# Designing a nanobody against an (S)-ureidoglycine aminohydrolase cupin domain-containing protein

The target protein, from Alphaproteobacteria: MATPSIVSFDSVSPEREESLPAAEKLISGTPHQLTENIYEGASGKFFTGFWSSDIGKWHVNYDGEEEFCHILEGEIILTSTEGEAQEFRAGDRFVVPAGFTGTWETVVPCKKLYVISLVG

The starting nanobody, numbered sequentially along the chain: QVQLQESGGGLVQAGGSLRLSCKASGIALSRLRTTWYRQAPGKERELVALISSQGYIRTVDSVKGRFTISRDNVQNTVYLEMNNLKPEDTAVYYCNALHIPELDRYWGQGTQVTVSS

The predicted pose of the binder on its target:
């Protein structure tokens, strides 16, 4: 049995996946998204890569996952269903804990480095 | 529009086998994490097995060695091979596909598996 190799982001050429939020989740704008998923762990529970979004707002539900975000460009607002809002911009780091429900709004076109862990 | 259709459920005697299928349209399952869940009457939905976009597989301990998940990219279908079925495997089985990091999730309607003793 061999020790698995370290995966450098620089050595990966991920496919770029374009998307929009599901129509039923969209609140405003036409937030075109690009995803470059760099690495998926052998357990199927760990994902990391880059994601970008144009201006827009949509509902999010972190049922069964938690996410570390490092904002590389732009500005976003996360608002909980309880009304608590927090603003994040380039250089900021935060965690969206499992169970969070609310909205993501891209107010300045953004890019993030993400790490997602599935719970359960 | 993305749709998932489960099939292959039915009534089977204990010790028997079934093969469930989750066929997708509108999106390629090779780009998604696909998970089989099940829900027995009066119980919470529980994960059974998953296959990642890159082909990594996880199966929960309670069905390990009896259930096998696989994906056919040509047919755009994920399978759950269920062997040595037991009455406690009786449940509605649901296919779930997840697109990361958009966190968009797609669910099928479910397929009933009933295992009689």
């Amino acid at each position: 049995m061999a020790t698995p190799s370290i995966v450098s982001f620089d050595s990966v050429s991920p496919e770029r996946e374009e998307s929009l939020p599901a129509a039923e989740k969209l609140i405003s704008g036409t937030p075109h998204q690009l995803t470059e998923n760099i690495y998926e762990g052998a357990s199927g529970k760990f994902f990391t890569g880059f994601w970008s979004s144009d201006i827009g707002k949509w509902h999010v539900n972190y049922d069964g996952e938690e996410e570390f975000c490092h904002i590389l460009e732009g500005e976003i607002i996360l608002t909980s269903t309880e009304g608590e809002a927090q603003e994040f911009r380039a250089g900021d780091r935060f965690v969206v804990p499992a169970g969070f429900t609310g909205t993501w709004e891209t107010v300045v076109p953004c890019k993030k480095l993400y790490v997602i862990s599935l719970v359960g | 529009q993305v749709q998932l259709q489960e099939s292959g459920g039915g009534l089977v005697q204990a010790g028997g086998s079934l093969r469930l299928s989750c066929k997708a349209s509108g999106i390629a399952l090779s780009r998604l994490r696909t998970t089989w869940y099940r829900q027995a009457p009066g119980k919470e939905r529980e994960l059974v097995a998953l296959i990642s976009s890159q082909g990594y597989i996880r199966t929960v301990d309670s069905v390990k060695g009896r259930f096998t998940i696989s994906r056919d990219n040509v047919q755009n279908t994920v399978y759950l091979e269920m062997n040595n079925l037991k009455p406690e495997d009786t449940a509605v089985y649901y296919c779930n596909a997840l697109h990361i990091p958009e966190l968009d999730r797609y669910w099928g309607q479910g397929t009933q598996v009933t295992v009689s003793s």

All structures and binding effects here are computed rather than measured, and they may be mistaken.

## Trial 1: P101→Y

Scored P101→Y. Predicted verdict: loss. The swap replaces a rigid proline in the nanobody's CDR3 with a large aromatic residue. Neither version settles into a reliable position on the target, so contacts cannot explain the result. The starting sequence remains the parent, meaning the best design so far.

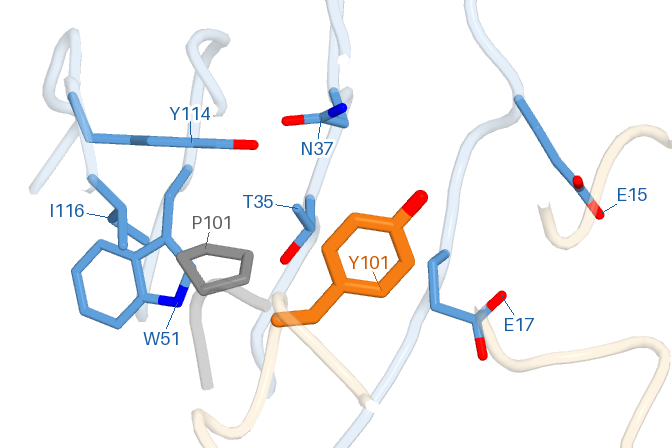
P101→Y, with the old side chain in gray, the new one in orange and target residues in blue, including T35, W51 and Y114. Dashes in these pictures mark polar contacts in a single prediction; some don't hold up in repeat predictions, and the text doesn't count them.

## Trial 2: R31→E + Y56→L

As a result of R31→E + Y56→L, predicted affinity decreases. The first swap reverses a charge in CDR1, and the second trades an aromatic ring in CDR2 for an aliphatic chain. The binding mode stays uncertain, and both swaps are dropped.

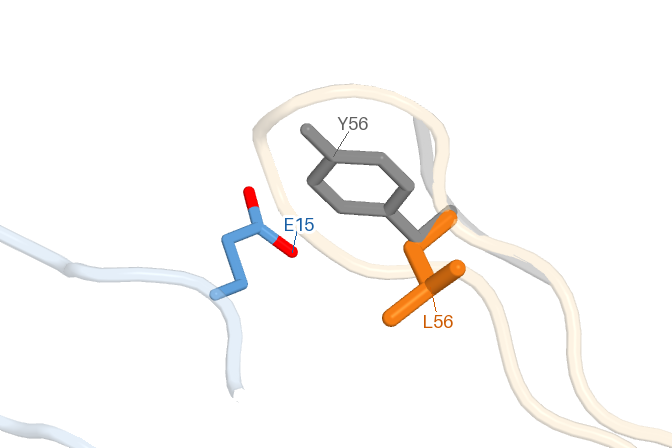
Y56→L with target E15, the old binder overlaid on the new pose.

## Trial 3: R31→F + S52→R

On the matter of R31→F + S52→R, modelled binding suffers. CDR1 loses a positive charge while CDR2 gains one, on a side chain far longer than serine. No dependable interface emerges, and the parent stays.

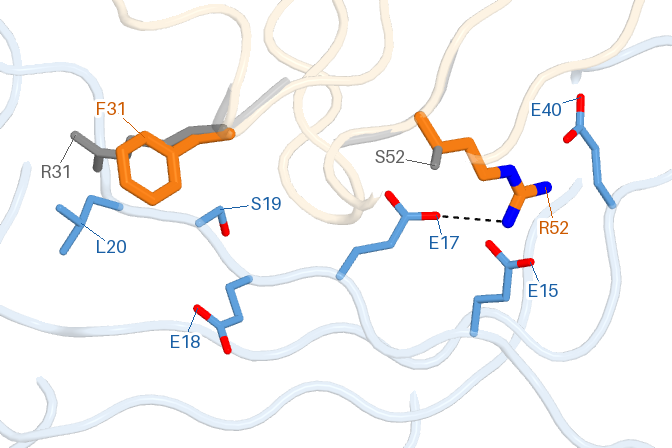
R31→F + S52→R with target residues including E15, E17 and E40, the old binder overlaid on the new pose.

## Trial 4: I100→W + E102→F

Once I100→W + E102→F is in the sequence, affinity is expected to be lower. CDR3 gains aromatic bulk and gives up an acidic group. Large rings can bury much surface, but here they yield no convincing complex, and neither is kept.

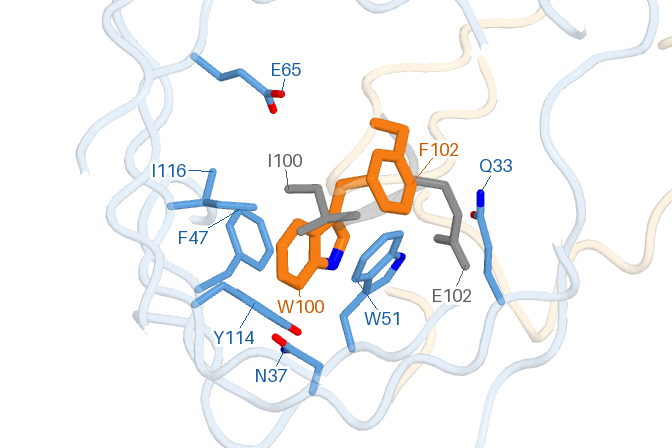
I100→W + E102→F with target residues including Q33, F47, W51 and I116.

## Trial 5: S52→R + Y56→E

Scored S52→R + Y56→E. Predicted verdict: loss. The pair brings opposite charges into CDR2, but the nanobody's placement remains unresolved. R52 has now failed alongside different swaps, though it has not been tested alone. The parent is unchanged.

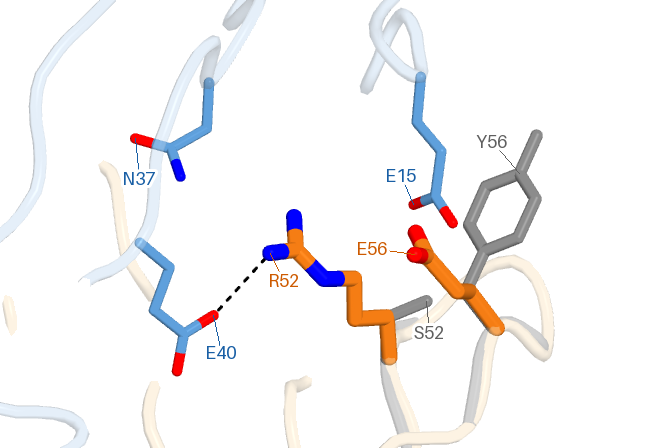
S52→R + Y56→E with target E15, N37 and E40, the old binder overlaid on the new pose.

## Trial 6: R58→E + L98→T

As a result of R58→E + L98→T, computed affinity decreases. A CDR2 charge is reversed, and a CDR3 leucine becomes smaller and more polar. There are no trustworthy contacts to interpret, and the pair is discarded.

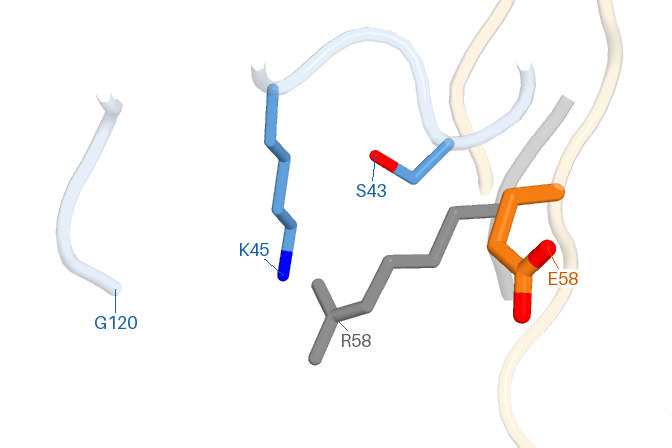
R58→E with target S43, K45 and G120.

## Trial 7: L50→D + P101→L

On the matter of L50→D + P101→L, predicted binding suffers. Aspartate puts a charge at a hydrophobic CDR2 position, while leucine frees the CDR3 backbone from proline's constraint. The docking is still uncertain, so the cause is unknown. Neither swap carries forward.

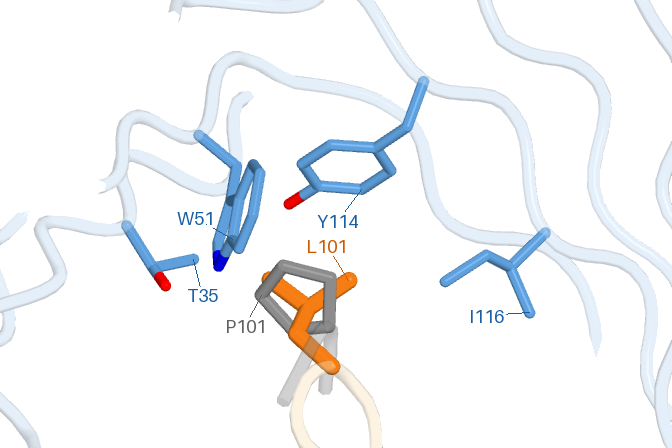
P101→L with target T35, W51, Y114 and I116.

## Trial 8: S52→Y + I57→F

Once S52→Y + I57→F is in the sequence, modelled affinity will be lower. Both swaps add aromatic rings to CDR2, without giving the nanobody a well-defined site. The parent stands.

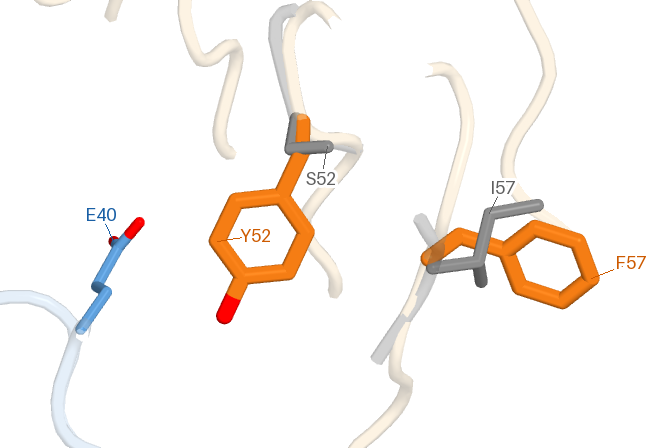
S52→Y + I57→F with target E40, the old binder overlaid on the new pose.

## Trial 9: P101→Y + E102→S

Scored P101→Y + E102→S. Predicted verdict: loss. The CDR3 tyrosine from trial 1 returns with a small, uncharged neighbor. This does not rescue it or produce a credible interface, and both swaps are set aside.

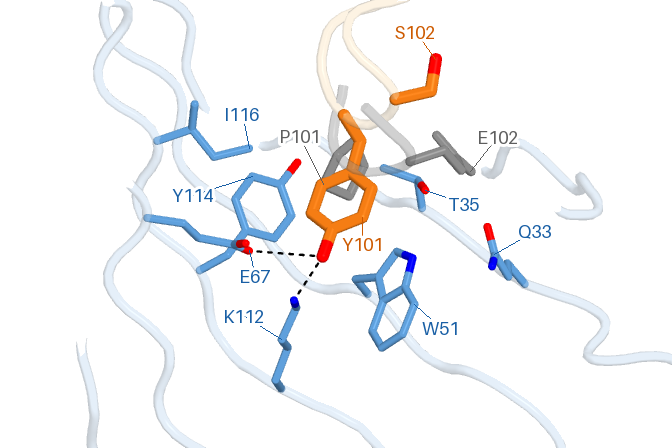
P101→Y + E102→S with target residues including Q33, T35, W51 and Y114.

## Trial 10: S30→R + Y56→I

As a result of S30→R + Y56→I, predicted affinity increases. Unlike the parent, this design takes up a definite position. R30 in CDR1 forms a salt bridge with target E15, and I56 in CDR2 rests against target E40.

Arginine plausibly helps by reaching an acidic group that serine could not pair with by charge, while isoleucine offers a compact nonpolar surface. The swaps arrive together, so neither can claim the gain alone. This design becomes the parent.

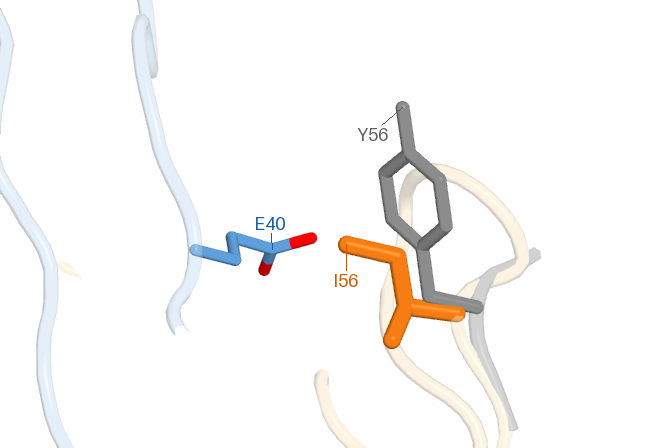
Y56→I with target E40, the old binder overlaid on the new pose.

## Trial 11: S52→T

On the matter of S52→T, modelled binding improves greatly. In the parent, S52 of CDR2 hydrogen-bonds to target E40. Threonine preserves that bond and adds close contact with target E40 and F47. Elsewhere, the backbone of nanobody Q54 gains a hydrogen bond to target E40, and nanobody R105 gains one to the backbone of target N61.

Threonine is serine with an extra methyl group. That group probably fills a small space while leaving the hydroxyl available, seating the nanobody more closely. Here the gain belongs to a single swap, and T52 joins the parent.

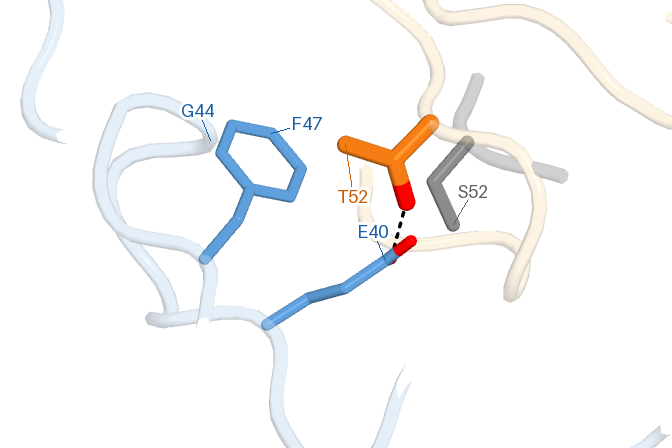
S52→T with target E40, G44 and F47.

## Trial 12: P101→W + R105→K

Once P101→W + R105→K is in the sequence, affinity is expected to be much lower. In the parent's CDR3, P101 nestles against target T35, W51 and Y114. R105 forms a salt bridge with target E65 and a hydrogen bond to the backbone of target N61, although it lies near the like charge of target K25. After the swaps, the complex loses its defined arrangement.

Tryptophan may be too large for proline's niche, or the loop may need proline's rigidity. Either would fit the earlier losses with tyrosine and leucine. Lysine retains the charge but lacks arginine's broad hydrogen-bonding head. The two effects cannot be separated, and the parent keeps P101 and R105.

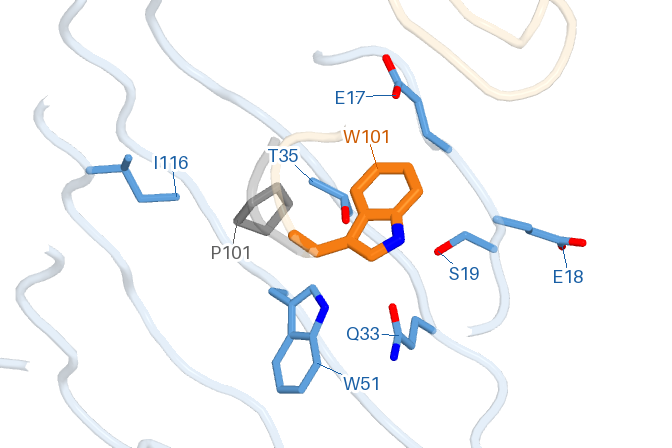
P101→W with target residues including Q33, T35, W51 and I116.

## Trial 13: R33→L + R58→N

Scored R33→L + R58→N. Predicted verdict: gain. In CDR1, R33 lies against target F47 and L118 and hydrogen-bonds to the backbone of target G44. L33 keeps only the F47 contact. In CDR2, R58 touches target S43 but sits close to the positive target K45. N58 still touches S43, adds a hydrogen bond to its backbone and removes the like-charge pairing.

New contacts also appear between nanobody L50 and target K45, nanobody T52 and target G44, and nanobody L98 and target E65. Shorter, uncharged side chains may allow a closer approach with less repulsion, outweighing the contacts lost. Which swap matters more is unknown, and both enter the parent.

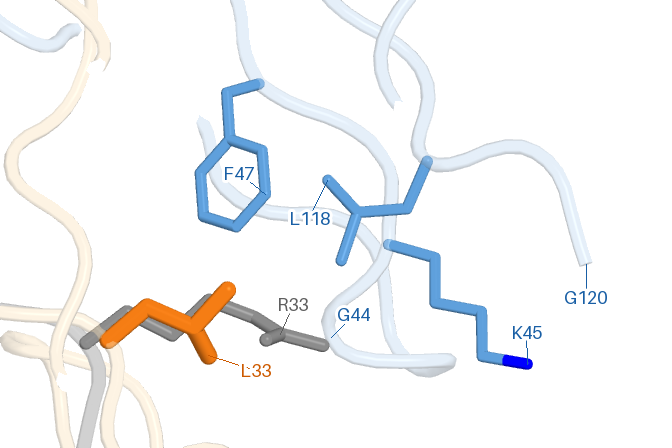
R33→L with target G44, K45, F47, L118 and G120.

## Trial 14: Q54→G

As a result of Q54→G, computed affinity roughly holds. Q54 in CDR2 meets target E40 through both side-chain contact and a backbone hydrogen bond. Glycine gives up the former and retains the latter, suggesting that the side chain contributes little. With no clear gain, the parent keeps Q54.

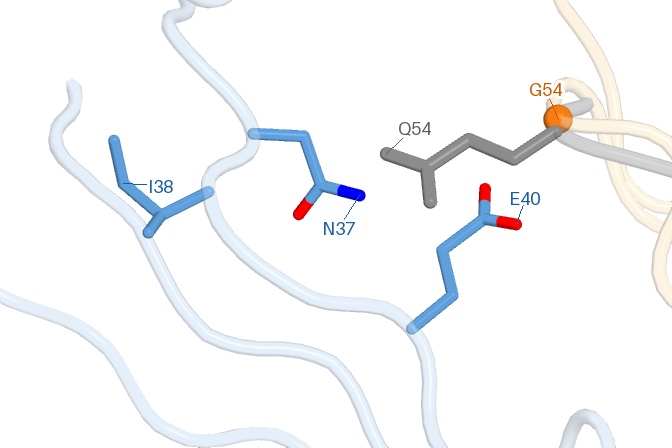
Q54→G with target N37, I38 and E40.

## Trial 15: R31→Y

On the matter of R31→Y, predicted binding is essentially unaffected. R31 in CDR1 lies along target E17 and forms a salt bridge with it. Tyrosine loses that bridge but touches target E15 and E17 and hydrogen-bonds to E15. Nanobody S53 also gains a hydrogen bond to target N37. The new interactions appear to offset the lost one, and R31 stays.

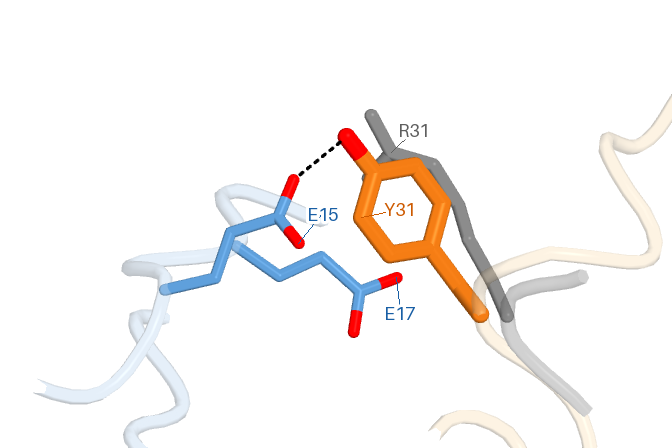
R31→Y with target E15 and E17.

## Trial 16: Y106→W

Once Y106→W is in the sequence, affinity is expected to be about the same. Y106 in CDR3 only grazes target A22. Tryptophan brushes target A22 and E24, while nanobody D104 gains contact with A22. The position seems too peripheral for a larger ring to bury useful surface, and the swap is not adopted.

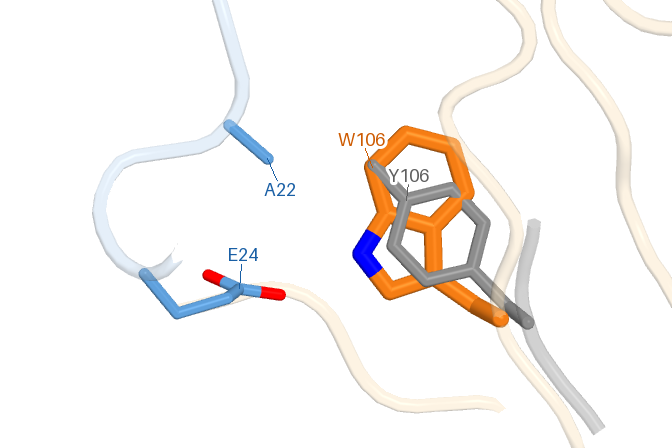
Y106→W with target A22 and E24.

## What the predictions favor

The best design comes from trial 13 and carries S30→R + R33→L + S52→T + Y56→I + R58→N. It is predicted to bind far better than the start, with a confidently modelled interface.

Its sequence: QVQLQESGGGLVQAGGSLRLSCKASGIALRRLLTTWYRQAPGKERELVALITSQGIINTVDSVKGRFTISRDNVQNTVYLEMNNLKPEDTAVYYCNALHIPELDRYWGQGTQVTVSS

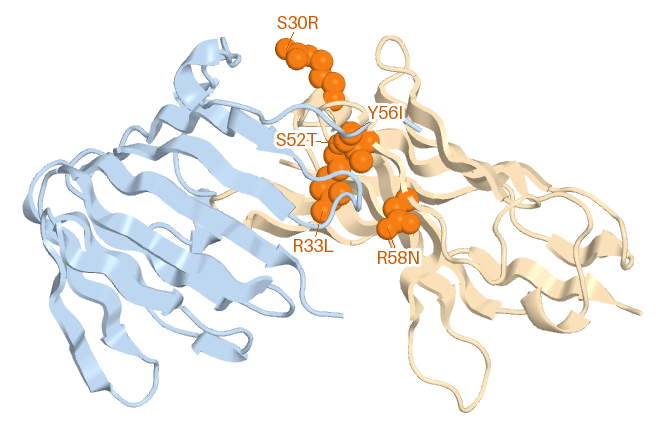
The whole final complex, with the target in pale blue, the nanobody in pale orange and side chains that differ from the start as orange spheres.

In CDR2, the predictions favor compact side chains. The clearest case is T52, which combines a hydroxyl for target E40 with contact against target G44 and F47. S53 and the backbone of Q54 also bond to target E40. I56 now rests against target A42, and neutral N58 bonds to the backbone of target S43.

In CDR1, hydrogen-bond donors suit the acidic target E15 and E17, which pair with R30 and R31. Tyrosine serves about equally well at 31. Nonpolar L33 meets target F47.

CDR3 keeps its original sequence, so its preferences rest mainly on contacts. Nonpolar I100 covers target F47 and I116, P101 fits against target T35, W51 and Y114, and L98 and L103 flank target E65. Among the polar residues, H99 bonds to target E17, and E102 to target S19 and T35. D104 and R105 complement the charges of target K25 and E65, respectively.

The predictions argue against replacing P101 and, more tentatively, against bulky residues at 52 or a positive charge beside target K45. They show no clear benefit from trimming the side chain at 54 or enlarging the ring at 106.